# Substitutions in a nanobody against a Rhodanobacteraceae DUF2384 domain-containing protein

Our target was a DUF2384 domain-containing protein from Rhodanobacteraceae: MNAIEEGVLSMHNSESFKHMGARLEELHAAREQAAFAAFSMLEERWNEFSDMLIIGLGDRTRAVWWMCTRQRSLEGKNAYQVIADGEQDRLWDVVEDLCGTQEC

The starting nanobody, numbered sequentially rather than by an antibody scheme, was: QVQLQESGGGLVQPGGSLRLSCAASGLTSSIRLMGWFRQAPGKEREFVAMIRIRLGTTDYADSVKGRFTISRDNGKNTVYLQMDSLKPEDTAVYYCAAALTSTFSPRDPSSYDSWGQGTQVTVSS

In silico complex, binder last:
């Protein structure tokens, strides 16, 4: 392979990974926007729960991502899936475990 | 299984105070909510107060806010309802209730698994 052919292949690989990287950043940004919007809806509907979750996890951003993350304690579902299934009362077990027996 | 026994009811004049107690026995380590409900003759059972046993957070019916206080002992097997500034409208049978699961609907009687037999509170001149 001569130097010109190596340069063309290197430039093609670089452009391919730029497009993949840009696409991944777009999806991350979209997911982030949805996560914060969903948490705002949670706060409006169930302020006691969201407040206790924030306290148990330490800050609001951690609570936002916790709600979107698949959890072993929820049989591999995230918390919004548990709510969608009508099993939201189970989420209190998590808050109680995070806060323990001490006041939050 | 959880068993609940209320005590502390009685006759009191308007403006007086009473302290209700509810002792839980059985599977008490599994209790997540304890609460008080009341039922006057000819009325449906209504929510009074609740405590989330593990968290210590509380909620009250608007009609008793500022006058009634729910609390728990250190062992968390007994809850109390301190009732101050009592009114004739507070006359009812008071029931203790407990739930083994927590809920987003702690004011709803259907959220509670176990009930005491009730204690009479009468507020009258």
């Amino acid at each position: 392979m001569n130097a010109i052919e190596e340069g063309v292949l290197s430039m093609h690989n670089s452009e391919s990974f730029k497009h993949m990287g840009a696409r991944l950043e777009e999806l991350h940004a979209a997911r982030e926007q949805a996560a914060f919007a969903a948490f705002s809806m949670l706060e409006e509907r169930w302020n006691e729960f969201s407040d206790m979750l924030i306290i148990g996890l330490g800050d609001r951003t951690r609570a936002v991502w916790w709600m979107c993350t698949r959890q072993r304690s929820l049989e591999g579902k995230n918390a919004y899936q548990v709510i969608a299934d009508g099993e939201q009362d189970r989420l209190w077990d998590v808050v109680e475990d995070l806060c323990g027996t001490q006041e939050c | 299984q959880v068993q609940l026994q209320e005590s502390g009811g009685g006759l009191v004049q308007p403006g007086g105070s009473l302290r209700l107690s509810c002792a839980a026995s059985g599977l008490t380590s599994s209790i997540r909510l304890m609460g008080w409900f009341r039922q006057a003759p000819g009325k449906e059972r209504e929510f009074v107060a609740m405590i989330r046993i593990r968290l210590g957070t509380t909620d009250y019916a608007d009609s008793v806010k500022g006058r009634f206080t729910i609390s728990r002992d250190n062992g968390k097997n007994t809850v109390y309802l301190q009732m101050d500034s009592l009114k004739p409208e507070d006359t009812a049978v008071y029931y203790c209730a407990a739930a083994l699961t927590s809920t987003f609907s702690p004011r709803d009687p259907s959220s509670y698994d176990s009930w005491g037999q009730g204690t009479q509170v009468t507020v009258s001149s």

Every structure and binding effect you will meet here was predicted by computation, and none was measured.

Variant 1. Together, p.Arg32Pro in CDR1 and p.Leu55Val in CDR2 were predicted to hurt binding badly. Binder Arg32 had formed salt bridges with target Asp93 and Glu96, whereas proline only grazed Glu96. Binder Leu55 had rested against target Met52, Trp92, Glu96 and Cys99, and the shorter valine reached only Met52. Either loss could have mattered, and the starting design remained the parent sequence, the best so far and the one on which the next variant was built.

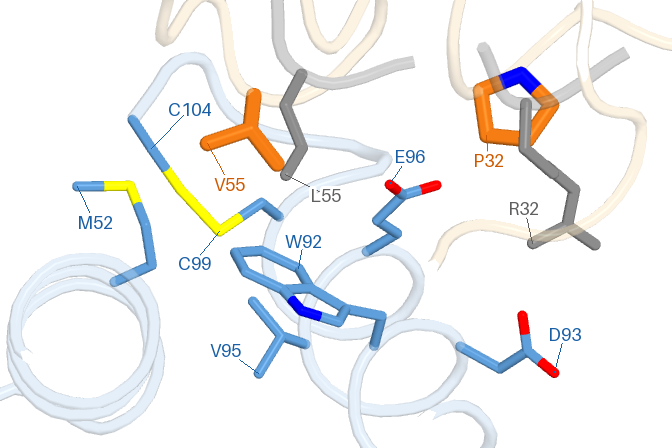
Binder p.Arg32Pro and p.Leu55Val near target Met52, Trp92, Asp93 and Glu96, with old side chains gray, new ones orange and target residues blue. Dashes in these pictures mark polar contacts in a single prediction; some don't hold up in repeat predictions, and the text doesn't count them.

Variant 2. The binder bearing p.Ser102Asp in CDR3 was predicted to engage the target far less tightly than the parent sequence. The serine had lain against target Trp92; with aspartate, no reliable bound arrangement emerged. Repulsion from the target's nearby acidic residues was a plausible cause.

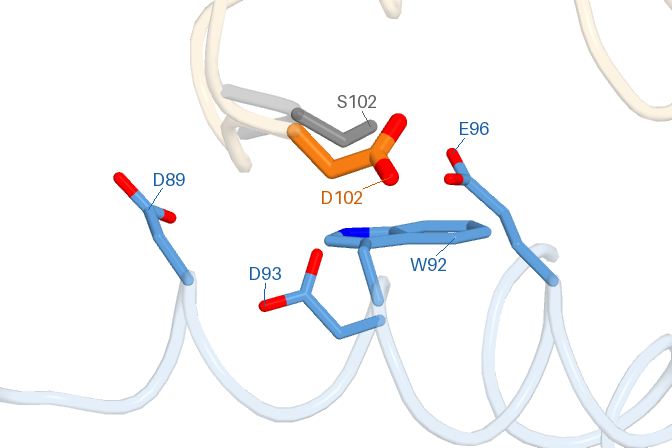
Binder p.Ser102Asp, overlaid on the parent pose, near target Asp89, Trp92, Asp93 and Glu96.

Variant 3. Further along CDR3, p.Phe104Gln was expected to make the nanobody a much looser binder. The phenylalanine had nestled among target Trp46, Phe49, Gln88, Asp89 and Trp92, its backbone hydrogen-bonded to Asp89. The variant could not be placed with confidence, presumably because a polar amide was a poor substitute for a ring in that aromatic pocket.

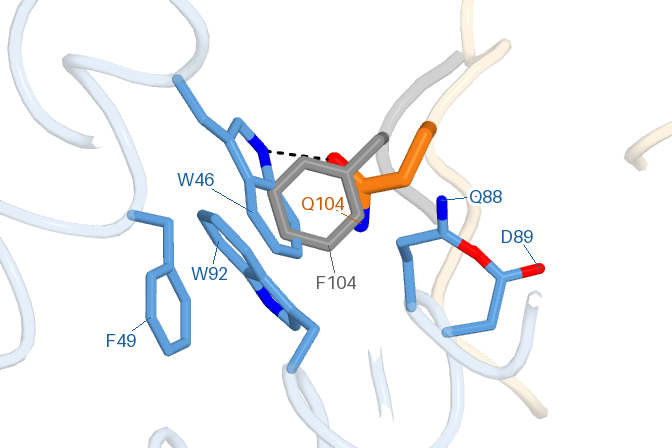
Binder p.Phe104Gln among target Trp46, Phe49, Gln88, Asp89 and Trp92.

Variant 4. After p.Leu55Ile in CDR2 and p.Thr103Asn in CDR3, the binder was predicted to bind more loosely. Isoleucine, which branches nearer the backbone than leucine, kept only the contact with target Glu96. Binder Thr103 had hydrogen-bonded to target Asp89 and made a backbone hydrogen bond with Trp92, but asparagine merely brushed both. A new hydrogen bond from binder Ser102 to target Glu96 apparently did not compensate.

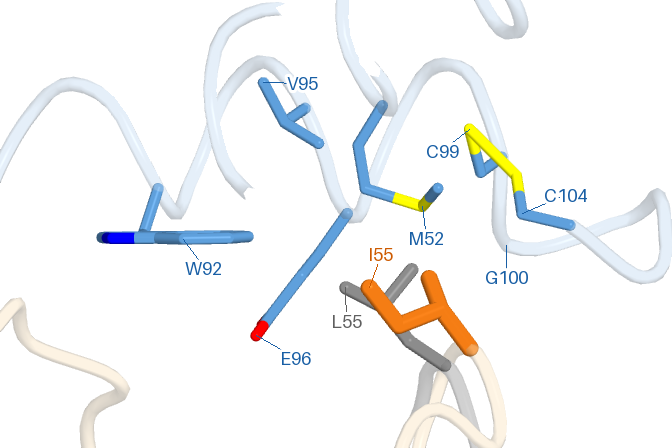
Binder p.Leu55Ile beside target Met52, Trp92, Glu96 and Cys99.

Variant 5. The CDR2 pair p.Arg54Thr and p.Leu55Gln was computed to hurt binding severely. Binder Arg54 had leaned on target Glu96 and formed salt bridges with Glu96 and Asp97. With that charge and the neighboring leucine both gone, the complex became uncertain, and we could not separate the two effects.

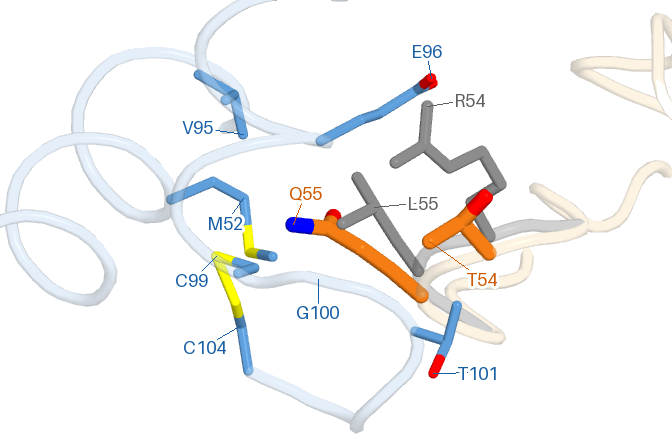
Binder p.Arg54Thr and p.Leu55Gln, overlaid on the parent pose, near target Met52, Glu96 and Cys99.

Variant 6. With p.Leu55Arg alone, the binder was expected to hold the target far less tightly than the parent sequence. Leucine's packing gave way to no dependable binding mode. Although the target was acidic, the patch around its Met52, Trp92 and Cys99 was largely nonpolar and probably ill suited to a long, charged side chain.

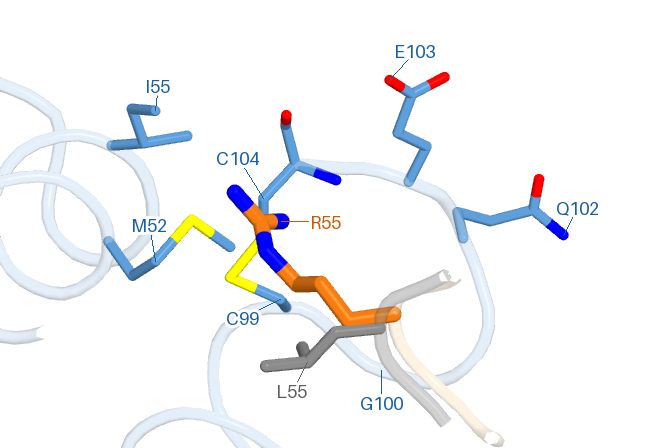
Binder p.Leu55Arg, overlaid on the parent pose, near target Met52, Ile55 and Cys99.

Variant 7. Also in CDR2, p.Arg52Ser was predicted to produce a much looser binder. Binder Arg52 had formed a salt bridge with target Glu48 while lying against Trp92. Serine, short and uncharged, could presumably do neither job, and the model found no convincing placement.

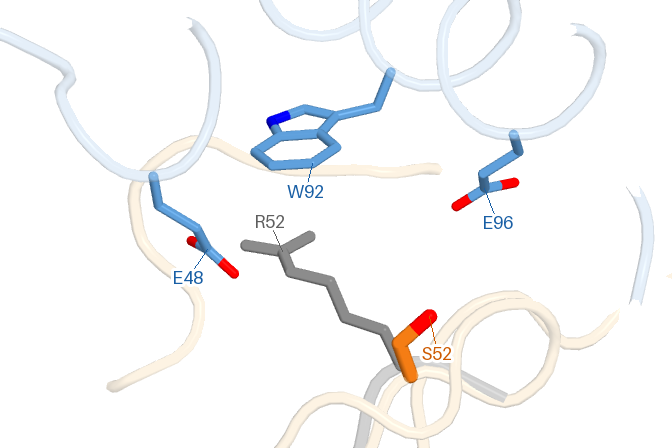
Binder p.Arg52Ser, overlaid on the parent pose, near target Glu48, Trp92 and Glu96.

Variant 8. After p.Arg52Ser and p.Arg54Phe, the binder was expected to bind far more loosely. These substitutions removed the arginines that had paired with target Glu48, Glu96 and Asp97, and the bound arrangement was unresolved. Since the serine had been damaging alone, we learned only that phenylalanine did not rescue it.

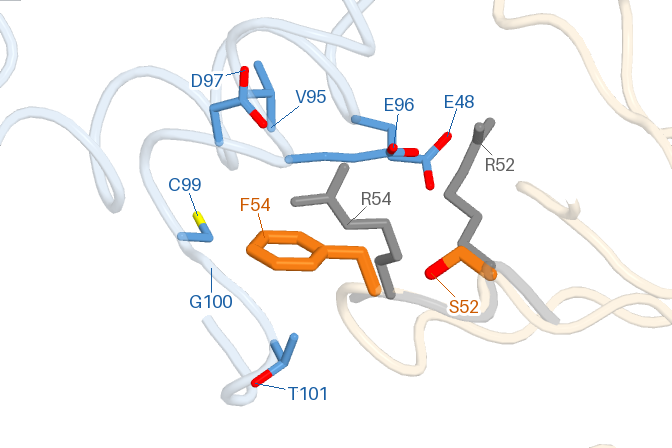
Binder p.Arg52Ser and p.Arg54Phe, overlaid on the parent pose, near target Glu48, Glu96 and Asp97.

Variant 9. Combining p.Leu55Phe with p.Thr103Ser was predicted to hurt binding greatly. Phenylalanine kept leucine's partners and added target Val95 and Cys104, while binder Arg52 gained packing against target Glu48. Serine, however, lost threonine's hydrogen bonds and scarcely reached target Asp89 and Trp92. Notice that wider contact was not enough: the lost bonds, the ring's bulk or both may have outweighed it.

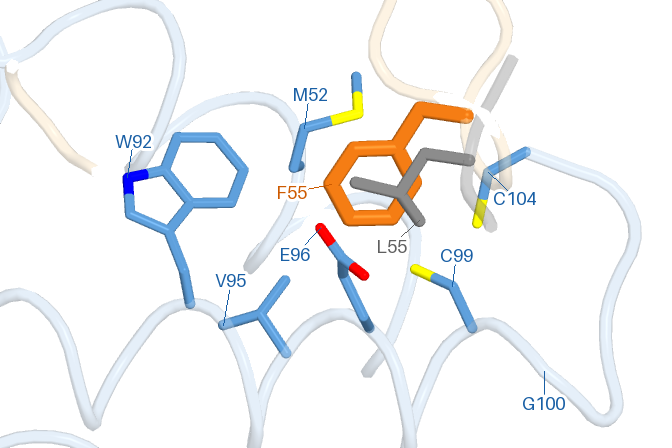
Binder p.Leu55Phe beside target Met52, Trp92, Val95 and Cys104.

Variant 10. The binder bearing p.Arg52Phe and p.Thr103His was modelled as engaging far less tightly than the parent sequence. Its position on the target was uncertain. Phenylalanine could not replace the salt bridge to target Glu48, and histidine may have fitted poorly where threonine had bonded to target Asp89.

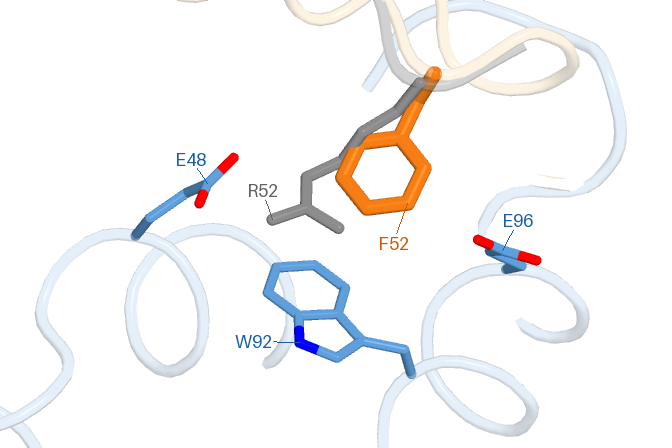
Binder p.Arg52Phe, overlaid on the parent pose, near target Glu48, Trp92 and Glu96.

Variant 11. On its own, p.Leu55Met was expected to make the nanobody a looser binder. Methionine still touched target Met52, Trp92 and Glu96 but traded Cys99 for Val95, and binder Arg32 lost its salt bridge to target Asp93. This suggested that leucine's shape mattered as well as its nonpolar character.

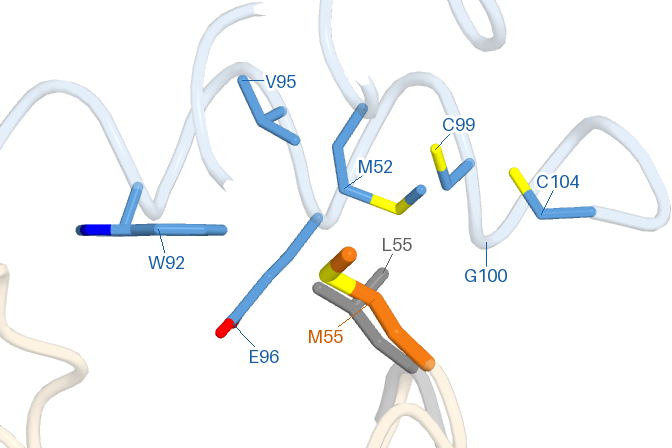
Binder p.Leu55Met beside target Met52, Trp92, Val95 and Glu96.

Variant 12. After p.Ser102Asp and p.Thr103Glu, the computed binding was much looser. The original residues had met target Trp92 and Asp89, but the variant gave no trustworthy complex. As in variant 2, negative charge facing an acidic helix offered a reasonable explanation. The parent sequence was still the starting design.

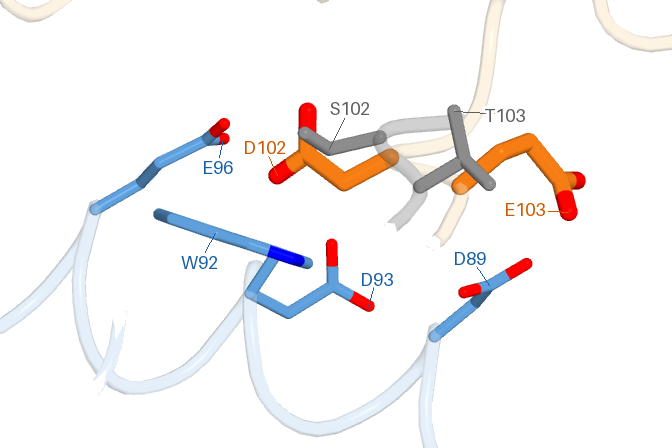
Binder p.Ser102Asp and p.Thr103Glu, overlaid on the parent pose, near target Asp89, Trp92 and Asp93.

Variant 13. The CDR3 pair p.Ser102Met and p.Pro106Tyr was predicted to help binding. Methionine kept serine's contact with target Trp92 and extended to Glu96, while tyrosine grazed target Glu48 where proline had made no steady contact. Binder Arg52 gained packing against Glu48, though binder Thr103 lost its backbone hydrogen bond with Trp92. Added packing may have helped, but neither substitution was tested alone. Both entered the parent sequence.

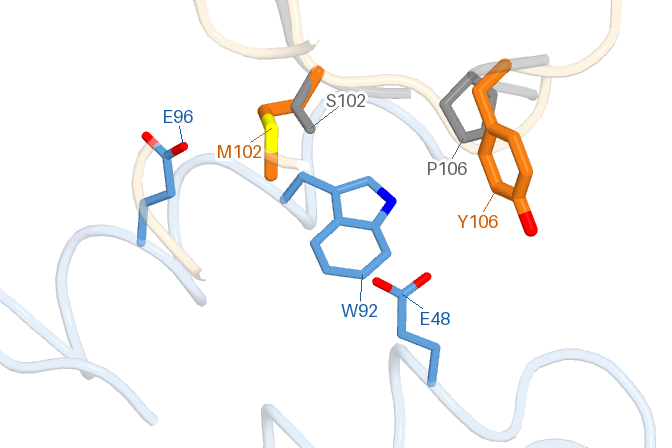
Binder p.Ser102Met and p.Pro106Tyr with target Glu48, Trp92 and Glu96.

Variant 14. Carrying p.Thr103Tyr and p.Phe104Lys, the binder was expected to engage far less tightly than the new parent sequence. No credible pose was found. Lysine would have brought a charge into the target's aromatic pocket, and the bulky tyrosine may have disrupted the hydrogen bond to target Asp89.

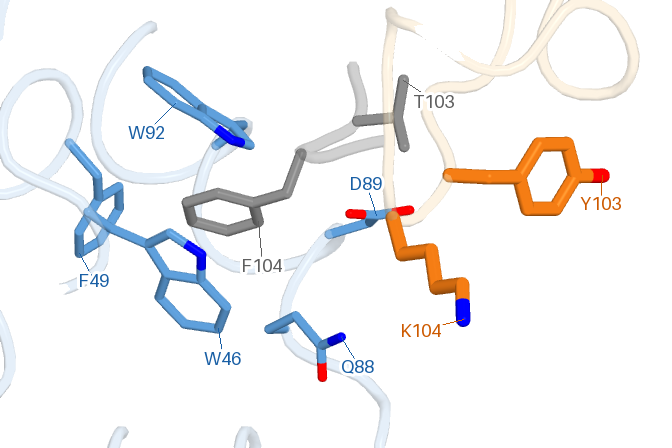
Binder p.Thr103Tyr and p.Phe104Lys, overlaid on the parent pose, near target Trp46, Phe49, Asp89 and Trp92.

Variant 15. Together, p.Arg54Phe and p.Phe104Trp were computed to give a much looser binder. The first removed the charge paired with target Glu96, and the second may have overfilled the pocket lined by target Trp46, Phe49 and Trp92. With no reliable structure, either explanation remained open.

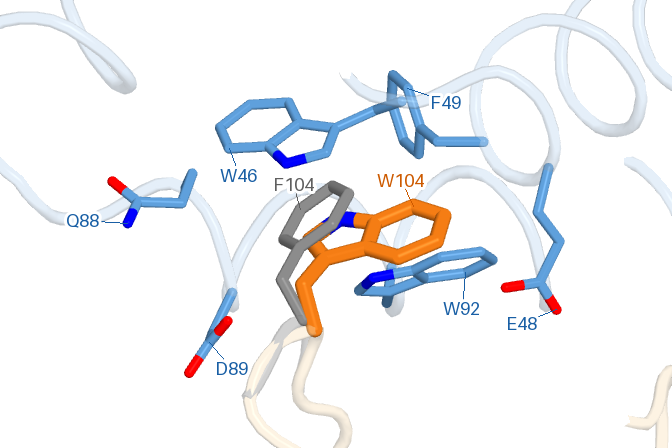
Binder p.Phe104Trp, overlaid on the parent pose, near target Trp46, Phe49 and Trp92.

Variant 16. After p.Thr103Arg, the binder was predicted to bind more loosely. The hydrogen bond to target Asp89 became a salt bridge, but binder Leu55 lost touch with target Cys99. Perhaps accommodating the long arginine shifted the binder at a cost greater than the charge pair repaid.

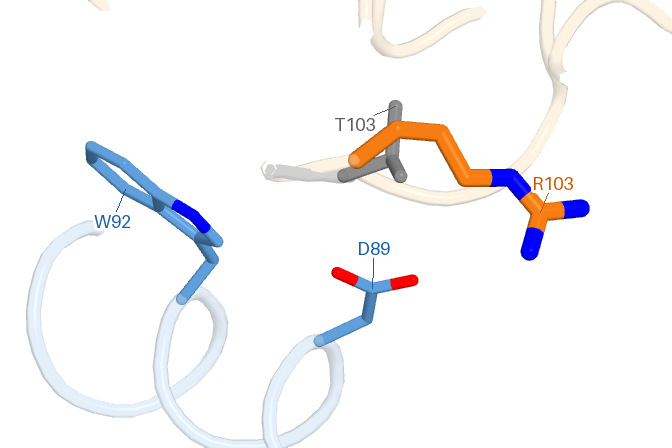
Binder p.Thr103Arg beside target Asp89 and Trp92.

Variant 17. The p.Met102Tyr substitution was computed to hurt binding sharply. Tyrosine kept methionine's packing against target Trp92 and Glu96 and added a hydrogen bond to Glu96. Elsewhere, binder Arg32 lost its salt bridge to target Asp93, and binder Arg52 its packing against target Glu48. The rigid ring may have gained locally while displacing its neighbors.

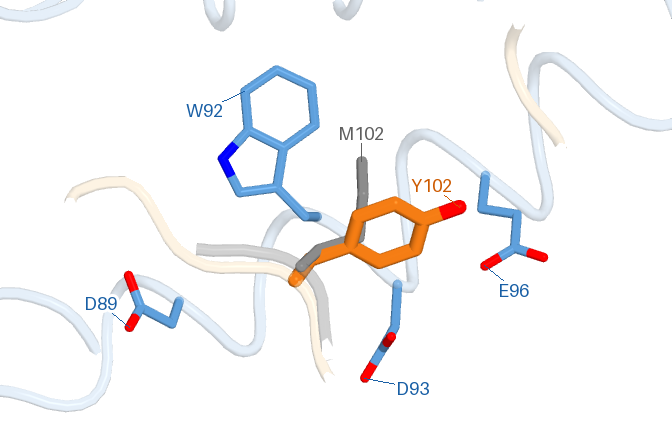
Binder p.Met102Tyr near target Trp92, Asp93 and Glu96.

Variant 18. The binder bearing p.Ala99Gly in CDR3 was predicted to engage the target more tightly than the parent sequence, and the substitution was kept. Neither alanine nor glycine steadily touched the target, so the contacts did not explain the gain. Glycine might have let the loop settle more comfortably.

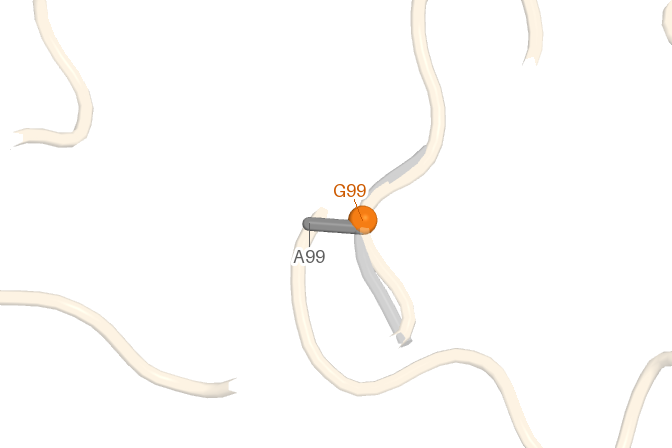
Binder p.Ala99Gly, with no target residue close enough to draw.

That brought us to the best design, which carried p.Ala99Gly, p.Ser102Met and p.Pro106Tyr. It had a confidently modelled interface and was predicted to bind far better than the start. Its sequence was: QVQLQESGGGLVQPGGSLRLSCAASGLTSSIRLMGWFRQAPGKEREFVAMIRIRLGTTDYADSVKGRFTISRDNGKNTVYLQMDSLKPEDTAVYYCAAGLTMTFSYRDPSSYDSWGQGTQVTVSS

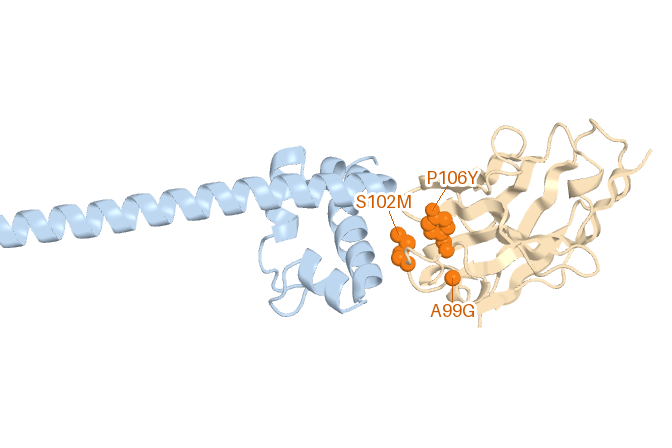
The whole final complex, with the target pale blue, the binder pale orange and side chains that differ from the start as orange spheres.

So what did this target want from a binder? The predictions favored nonpolar packing around target Trp92, flanked by positive charge. Binder Phe104 filled the aromatic pocket, and Leu55 and the flexible Met102 lay against target Trp92 and Glu96. Binder Arg32 paired with target Asp93 and Glu96, binder Arg52 with Glu48, and binder Arg54 with Glu96. Small polar side chains supplied hydrogen bonds, from binder Thr103 to target Asp89 and from the never-varied binder Thr57 to target Glu48. Binder Gly99 and Tyr106 accompanied the gains with little or no direct contact.

On the binder, the predictions favored keeping those arginines and avoiding acidic residues around position 102, a bulky ring at 102, polar residues at 104, and departures from Leu55 or Thr103. They also favored judging the interface as a whole, because a new hydrogen bond or salt bridge repeatedly came with losses elsewhere.